# Mutating a nanobody against a T9SS sorting domain

The target is a T9SS type A sorting domain-containing protein from Flavobacterium oreochromis, possibly just one domain of it. The site of interest consists of strands and adjoining loops, with a mix of hydrophobic, polar and charged side chains.

Target sequence: ECNNAQGCNIEEYNEIIVEENKGEPIRDEKTIFVKQFTVYPNPVSTSDHELQVEVELAFEQPLTLSLYRIETGALINQIEKPASKKHKERIDFNYASGTYYIIMKTKGAVQAKKIIRK

Starting nanobody: EVQLVESGGGLVQPGGSLRLSCAASDYPVSLAIMGWYRQAPGKGREFVAAIFLDGSTSYADSVKGRFTISRDNSKNTVYLQMNSLRAEDTAVYYCAALTLYRSPEMYWGQGTQVTVSS

Co-folded model of the target and the binder:
């Protein structure tokens, strides 16, 4: 339905899209629903073999976490968790060095973080 | 459905420059991780460059310092400026989008040929 930048109706996306960035503005409607989205360690050093993901939500929602490797464009892993206000997840991370994107999705918000694997 | 159309490929001598364009429809480029990949005959697809939601960029080591990815949200278009081209840059170049909203998916263009030869 978004058919070009000149006529694209961004309002169809306004309830979901939240940009994650240090110092960058986050869309106000979406940030209200997500109180915390933290992933560590980042960078993931050669001795680290897992990620810790902490998500705190304004109300109980299920959580989907999707992991992509940018160098291949491949979906590496996806996990789904039942509804909760707080999600603390341990993800095995035994993948090649490179750049990864972890995408957190709830019913009301999508956030993403860049992960560097050394 | 998201459609990506690449343009700007062609024949160029070593040391020359080209600028590739990727026009997107049905999804704003500002709400996707946009990237360029390339495939030489008989080889697998190789990552070239990406631009993330926050505007930060990543490049393959083989192109760092020579190629620049950029984004023009008003035209819903992503560019790859390729300078100091070498024979080994000869490939079909593909634009890719990792959409984050509704159903995270990786979309690919049909590609544009870049040939570097004397």
């Amino acid at each position: 339905e978004c058919n070009n930048a000149q006529g694209c109706n961004i309002e169809e996306y306004n309830e979901i899209i939240v940009e994650e960035n240090k110092g960058e503005p986050i869309r106000d409607e979406k940030t209200i629903f997500v109180k915390q989205f933290t992933v560590y360690p980042n960078p993931v050093s050669t001795s680290d073999h897992e990620l810790q993901v902490e998500v705190e939500l304004a109300f109980e929602q299920p959580l989907t976490l999707s992991l992509y490797r940018i160098e291949t464009g491949a979906l590496i892993n996806q996990i789904e968790k039942p509804a909760s206000k707080k999600h603390k997840e341990r993800i095995d991370f035994n993948y090649a060095s490179g750049t990864y994107y972890i995408i957190m999705k709830t019913k009301g918000a999508v956030q993403a973080k860049k992960i560097i694997r050394k | 459905e998201v459609q990506l159309v690449e343009s700007g490929g062609g024949l160029v001598q070593p040391g020359g420059s080209l600028r590739l364009s990727c026009a997107a429809s049905d999804y704003p480029v500002s709400l996707a991780i946009m990237g360029w990949y390339r495939q030489a005959p008989g080889k697998g697809r190789e990552f070239v460059a990406a631009i993330f939601l926050d505007g930060s960029t990543s490049y393959a080591d083989s192109v760092k310092g020579r190629f620049t990815i950029s984004r023009d949200n008003s035209k819903n278009t992503v560019y790859l400026q390729m300078n100091s081209l070498r024979a080994e840059d000869t490939a079909v170049y593909y634009c890719a989008a990792l959409t984050l909203y509704r159903s995270p998916e990786m979309y690919w263009g049909q590609g544009t040929q870049v040939t570097v030869s004397s």

Numbering is sequential along each chain and follows no antibody scheme. All structures and outcomes here are computed, not measured. Each mutant is made from, and compared with, the working design, meaning the best so far. At first this is the starting nanobody, which has no reliable predicted placement on the target.

## P to Y at position 104

Binder P104 is in CDR3, with no contacts yet assignable. How is the binder predicted to fare with tyrosine there?

Result: Likely worse than the working design. Its placement stays uncertain, so contacts offer no explanation, though losing proline may loosen the loop.

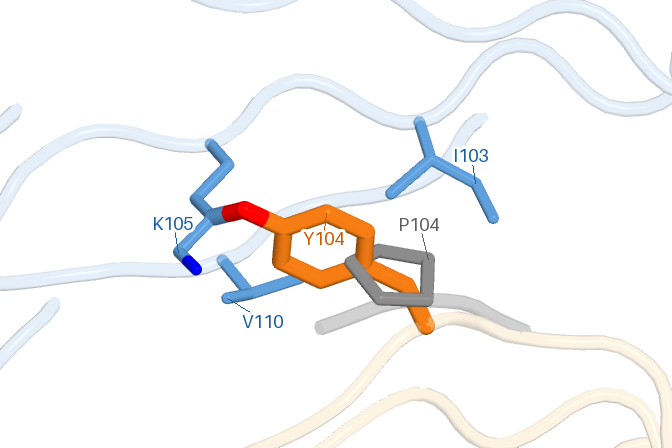
P to Y at position 104 near target I103, K105 and V110, with the old side chain gray, the new one orange and target residues blue. Only one of the repeated predictions is pictured each time, with dashes for its possible hydrogen bonds; the text counts only contacts that most of the models share.

## M to Q at position 106

Binder M106, also in CDR3, has no known partners. If only predicted gains are worth keeping, does glutamine qualify?

Result: It does not; predicted binding goes down. No dependable pose emerges, but the position may prefer a less polar side chain.

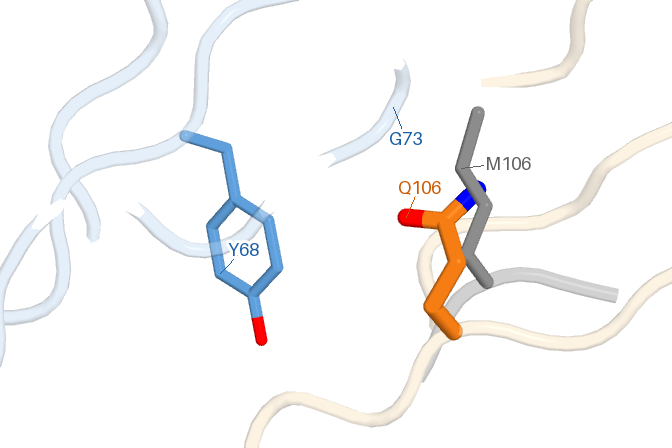
M to Q at position 106, near target Y68 and G73.

## S to L at position 103

The contacts of binder S103, in CDR3, are likewise unknown. Is the leucine mutant expected to hold the target more tightly?

Result: Seemingly not; its predicted grip loosens. Leucine adds hydrophobic bulk, but without a trustworthy pose the cause is unclear.

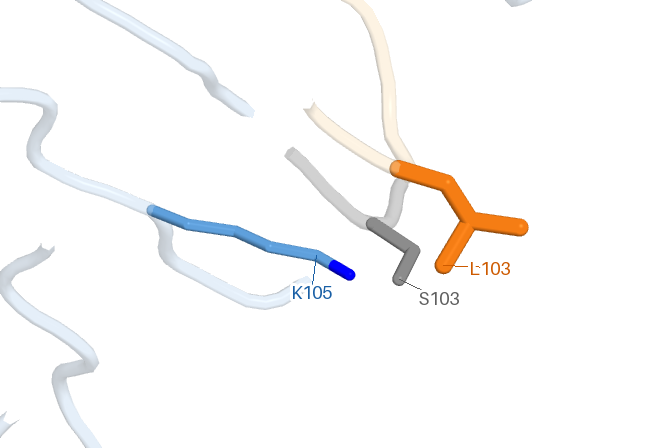
S to L at position 103, near target K105.

## S to T at position 56

Binder S56 sits in CDR2, with no established contact. What happens to predicted binding with threonine?

Result: It likely stays put, and the placement remains unresolved. Threonine keeps the hydroxyl and adds only a methyl group. The starting nanobody remains the working design.

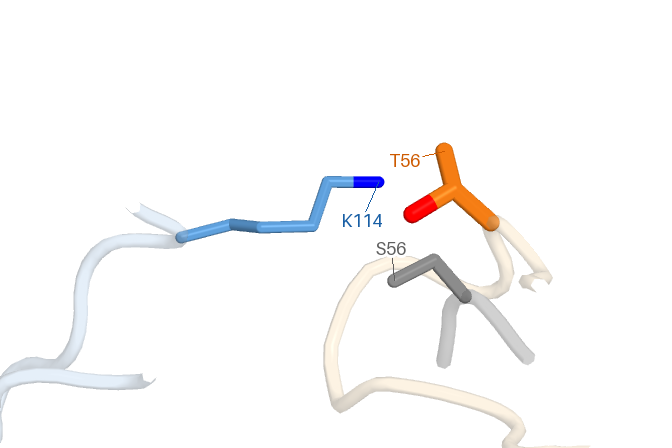
S to T at position 56, near target K114.

## M to F at position 106

Binder M106 still has no defined partners. How does phenylalanine alter the modelled interaction?

Result: The predicted interaction is enhanced, and this becomes the working design. A credible pose appears, with F106 resting against target Y68 and G73. A flat ring plausibly suits a surface formed by a tyrosine and a glycine, whose lack of a side chain allows close approach.

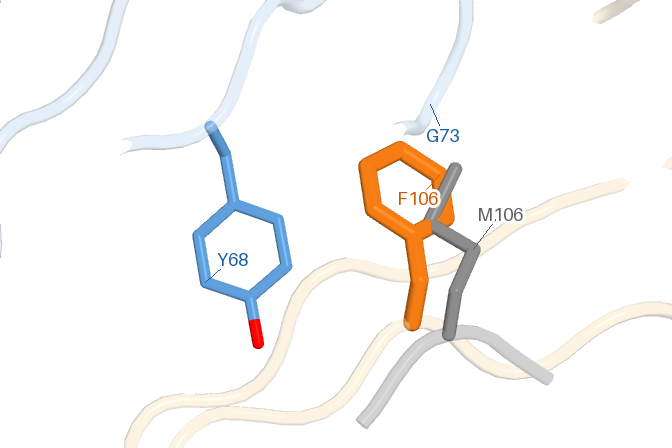
M to F at position 106, with target Y68 and G73.

## I to H at position 33, S to Q at 56, L to F at 98 and F to Q at 106

Binder I33 (CDR1) leans on target Y101, and binder S56 hydrogen-bonds to target K114. In CDR3, L98 meets target Y68 and I103, while F106 covers target Y68 and G73. Is this mutant predicted to be an improvement?

Result: No, a large step backward, and the pose becomes unreliable. Glutamine at 106 is also unfavorable alone, but any of these mutations could contribute.

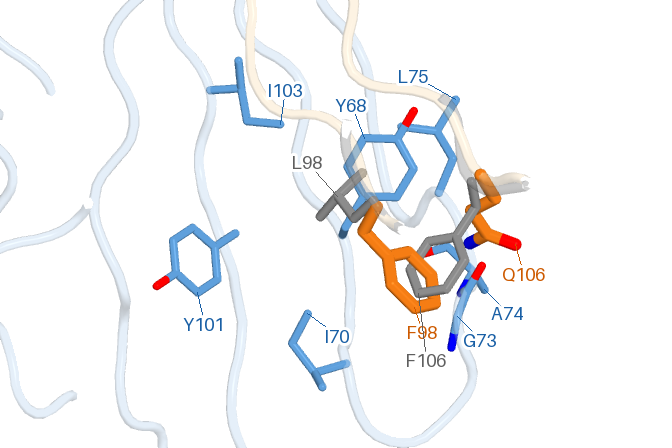
L to F at position 98 and F to Q at 106, overlaid on the earlier pose near target Y68, G73 and I103.

## F to W at position 106

Binder F106 lies against target Y68 and G73. How would tryptophan be expected to fare there?

Result: Likely worse than the working design. The model no longer places the binder with confidence, perhaps because the double ring is too large for this spot.

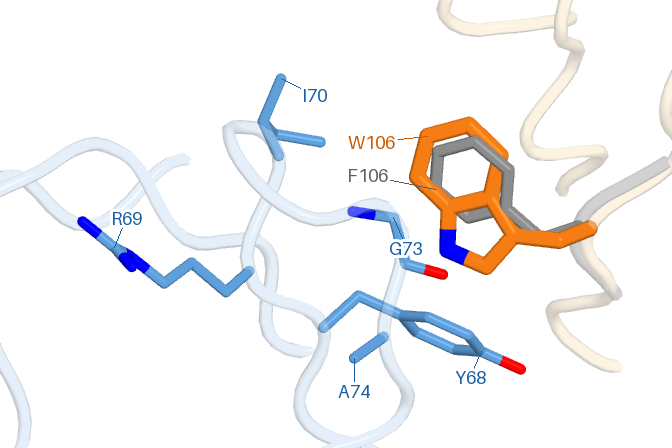
F to W at position 106, overlaid on the earlier pose near target Y68, I70 and G73.

## F to Y at position 52

Binder F52, in CDR2, nestles against target I70, T99, Y101 and K114. Does tyrosine earn a place by improving predicted binding?

Result: It does; predicted binding rises sharply, and the mutation is kept. Y52 has the same partners, but the binder repositions and its L53 reaches target Y101. The hydroxyl may suit this partly polar patch, though no new hydrogen bond is seen to explain the gain.

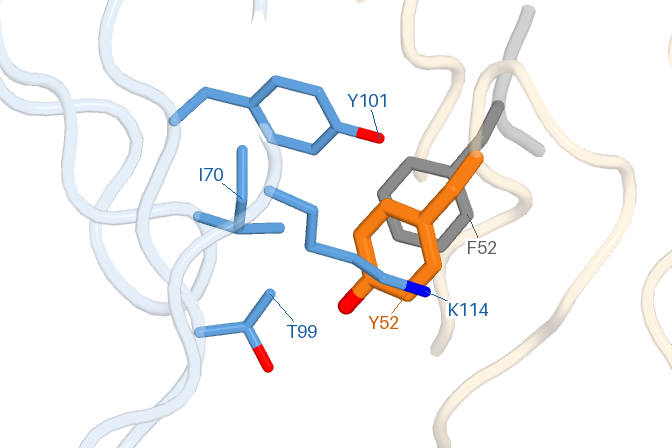
F to Y at position 52, with target I70, T99, Y101 and K114.

## D to W at position 54

Binder D54, in CDR2, forms a salt bridge with target K114. Is the tryptophan mutant predicted to hold on more tightly?

Result: Seemingly not; its modelled grip loosens greatly, and no dependable pose remains. Tryptophan removes the charge that pairs with the lysine and adds considerable bulk. Either could be responsible.

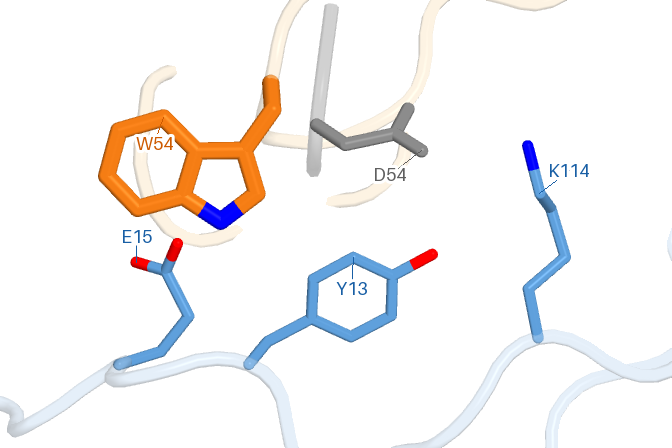
D to W at position 54, overlaid on the earlier pose near target Y13, E15 and K114.

## L to M at position 31

Binder L31, in CDR1, only grazes target I16. What happens to predicted binding with methionine?

Result: It likely stays put, so leucine is retained. M31 finds no lasting partner, and binder L53 loses touch with target Y101. Both contacts therefore seem dispensable here.

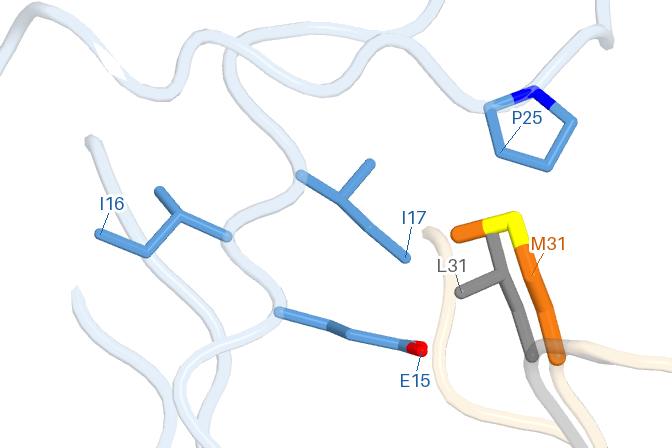
L to M at position 31, near target E15, I16 and I17.

## L to A at position 31, L to K at 100, Y to I at 101 and R to N at 102

Binder L31 brushes target I16. In CDR3, L100 sits against target I103, V110 and A112, binder Y101 has no regular partner, and R102 makes a backbone hydrogen bond with target K105. How do these mutations alter the modelled interaction?

Result: The predicted interaction is greatly diminished, and the placement becomes uncertain. A charged lysine on a hydrophobic patch is a plausible cause, but it is not tested alone.

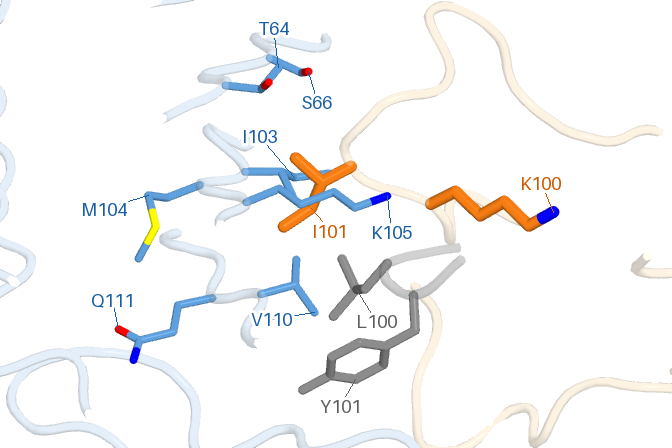
L to K at position 100 and Y to I at 101, overlaid on the earlier pose near target I103, K105 and V110.

## Y to S at position 27

Binder Y27, in CDR1, makes no consistent contact with the target. Is serine predicted to be an improvement?

Result: Yes, and this becomes the working design. S27 has no steady partner either, but the binder settles differently: its P104 gives up packing and a backbone hydrogen bond with target Y68, and meets target V110. The effect is probably indirect, perhaps through the shape of CDR1.

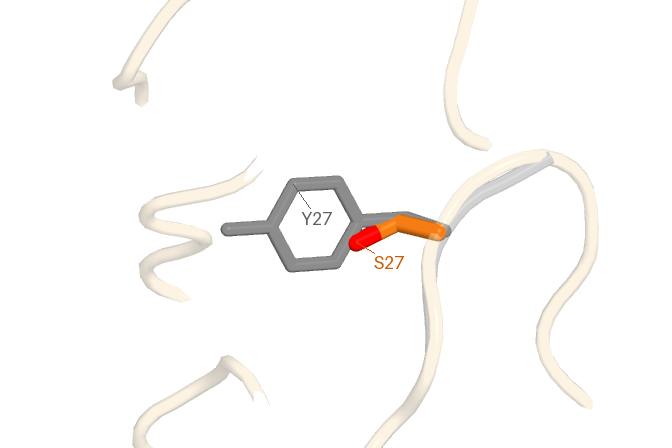
Y to S at position 27, with no target residue close enough to draw.

## Y to W at position 52

Binder Y52 contacts target I70, T99, Y101 and K114. How is the binder predicted to fare with tryptophan?

Result: Likely far worse than the working design. W52 loses target T99 but keeps the other partners, while the binder moves and its framework Y37 meets target I70. The larger ring probably fits this patch poorly.

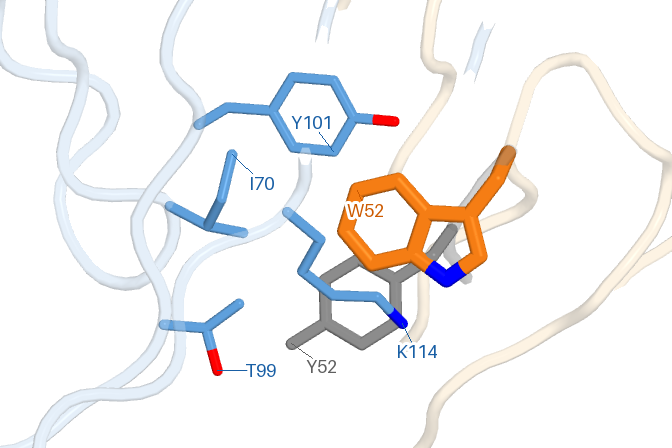
Y to W at position 52, with target I70, T99, Y101 and K114.

## L to R at position 31, S to D at 56, Y to R at 101 and F to M at 106

Binder L31 now rests on target I16, and binder S56 hydrogen-bonds to target K114. Binder Y101 has no stable partner, and binder F106 covers target Y68 and G73. Does this set qualify as a predicted gain?

Result: It does not; predicted binding falls steeply, although D56 forms a salt bridge with target K114. R31 only skims target Y13, and R101 skims target V110. M106 keeps target G73 but loses Y68, and binder Y37 reaches target T72. The loss cannot be assigned to one mutation, but a new salt bridge evidently guarantees nothing.

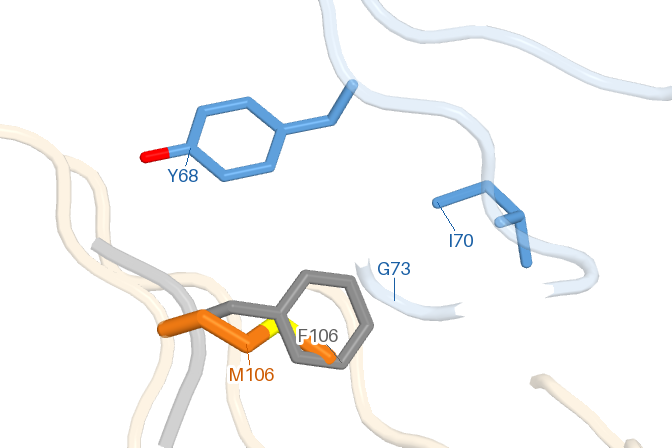
F to M at position 106, one of this mutant's changes, with target Y68, I70 and G73.

## L to F at position 100

Binder L100 occupies the hydrophobic patch of target I103, V110 and A112. Is the phenylalanine mutant expected to hold on more tightly?

Result: Seemingly not; its predicted grip is much looser. F100 keeps those partners and adds target I17, while the binder shifts and its P104 regains the backbone hydrogen bond with target Y68. Added contacts do not explain a loss, but the rigid ring may force a poorer overall fit.

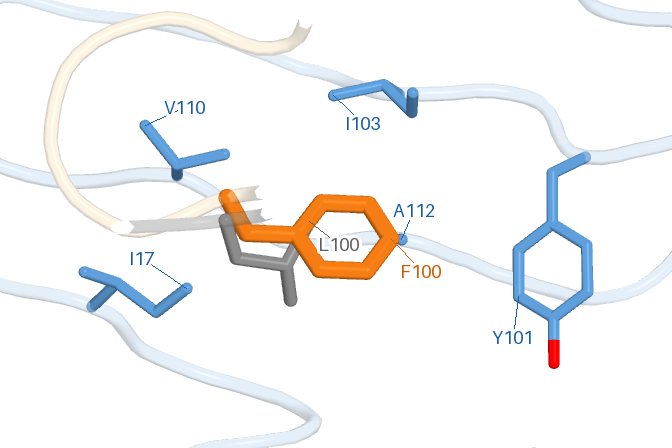
L to F at position 100, with target I17, I103, V110 and A112.

## F to M at position 106

Binder F106 touches target Y68 and G73. What happens to predicted binding if methionine alone is restored?

Result: It likely stays put, so phenylalanine remains. M106 contacts only target G73, and binder Y37 picks up target T72, possibly compensating. The ring that helps the starting nanobody seems less necessary in this background. The earlier steep fall with R31, D56 and R101 therefore probably involves those mutations.

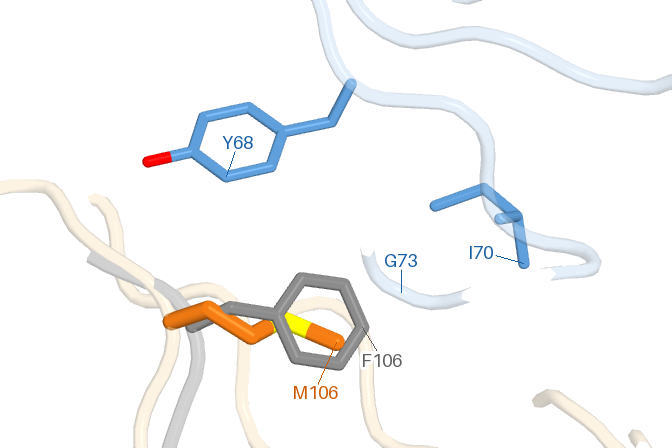
F to M at position 106, with target Y68, I70 and G73.

## D to E at position 54, S to T at 56, E to Q at 105 and F to Y at 106

Binder D54 now makes only glancing contact with target E20, N21 and K114, while binder S56 hydrogen-bonds to that lysine. In CDR3, E105 brushes target Y68, and F106 lies against target Y68 and G73. How do these mutations alter the modelled interaction?

Result: The predicted interaction is enhanced, and all the mutations are kept. E54 forms a salt bridge with target K114, plausibly through its longer reach. T56, Q105 and Y106 preserve their predecessors' contacts. The binder readjusts, bringing its framework W108 against target G73. No single mutation can take the credit.

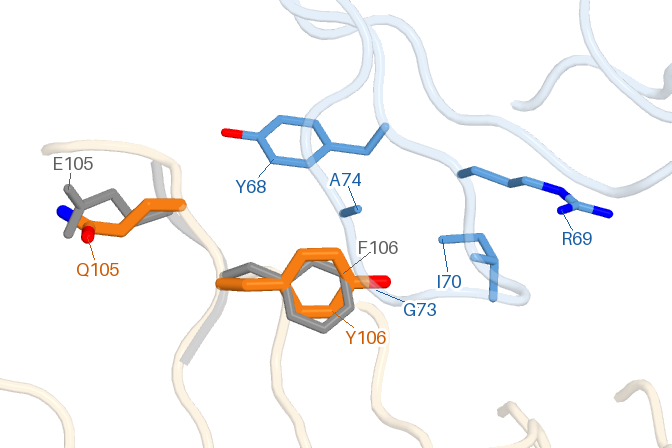
E to Q at position 105 and F to Y at 106, near target Y68, I70 and G73.

## The best design

That last mutant is the best overall, with a confidently modelled interface and predicted binding far better than at the start. It differs from the starting nanobody by S27, Y52, E54, T56, Q105 and Y106.

Final sequence: EVQLVESGGGLVQPGGSLRLSCAASDSPVSLAIMGWYRQAPGKGREFVAAIYLEGTTSYADSVKGRFTISRDNSKNTVYLQMNSLRAEDTAVYYCAALTLYRSPQYYWGQGTQVTVSS

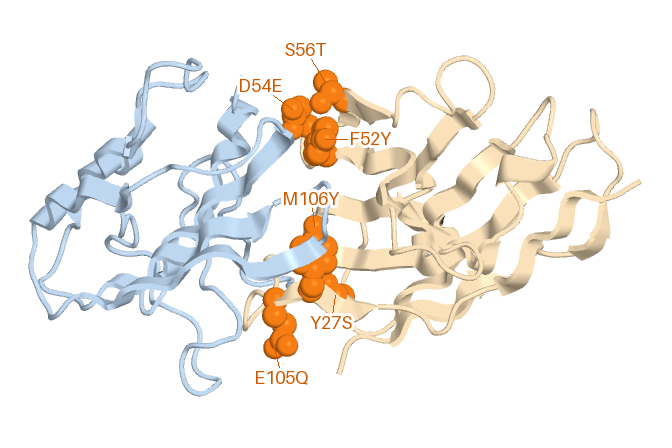
The whole final complex, with the target pale blue, the binder pale orange and side chains that differ from the start as orange spheres.

## What this target wants from a binder

In CDR2, the predictions favor tyrosine at 52, against target I70, T99, Y101 and K114, over both phenylalanine and tryptophan. Beside it, they favor an acid at 54 and a small hydroxyl side chain at 56, both engaging target K114.

In CDR3, they favor leucine at 100 on target I103, V110 and A112, and a single aromatic ring at 106 over target Y68 and G73, although methionine there is tolerated in a later background. Binder L98 adds contact with target Y68 and I103, and binder P104 with target I103, K105 and V110.

In CDR1, serine is favored over tyrosine at 27, apparently indirectly, and I33 rests on target Y101. The framework completes the modelled interface: Y37 hydrogen-bonds to the backbone of target I70, F47 meets target E71, and W108 meets target G73.

The predictions argue against tryptophan at 52, 54 or 106, phenylalanine at 100 and glutamine at 106. Leucine at 103 and tyrosine at 104 are also disfavored, though tested only in the starting nanobody. Overall, they favor side chains matched to each patch in size and polarity over added bulk.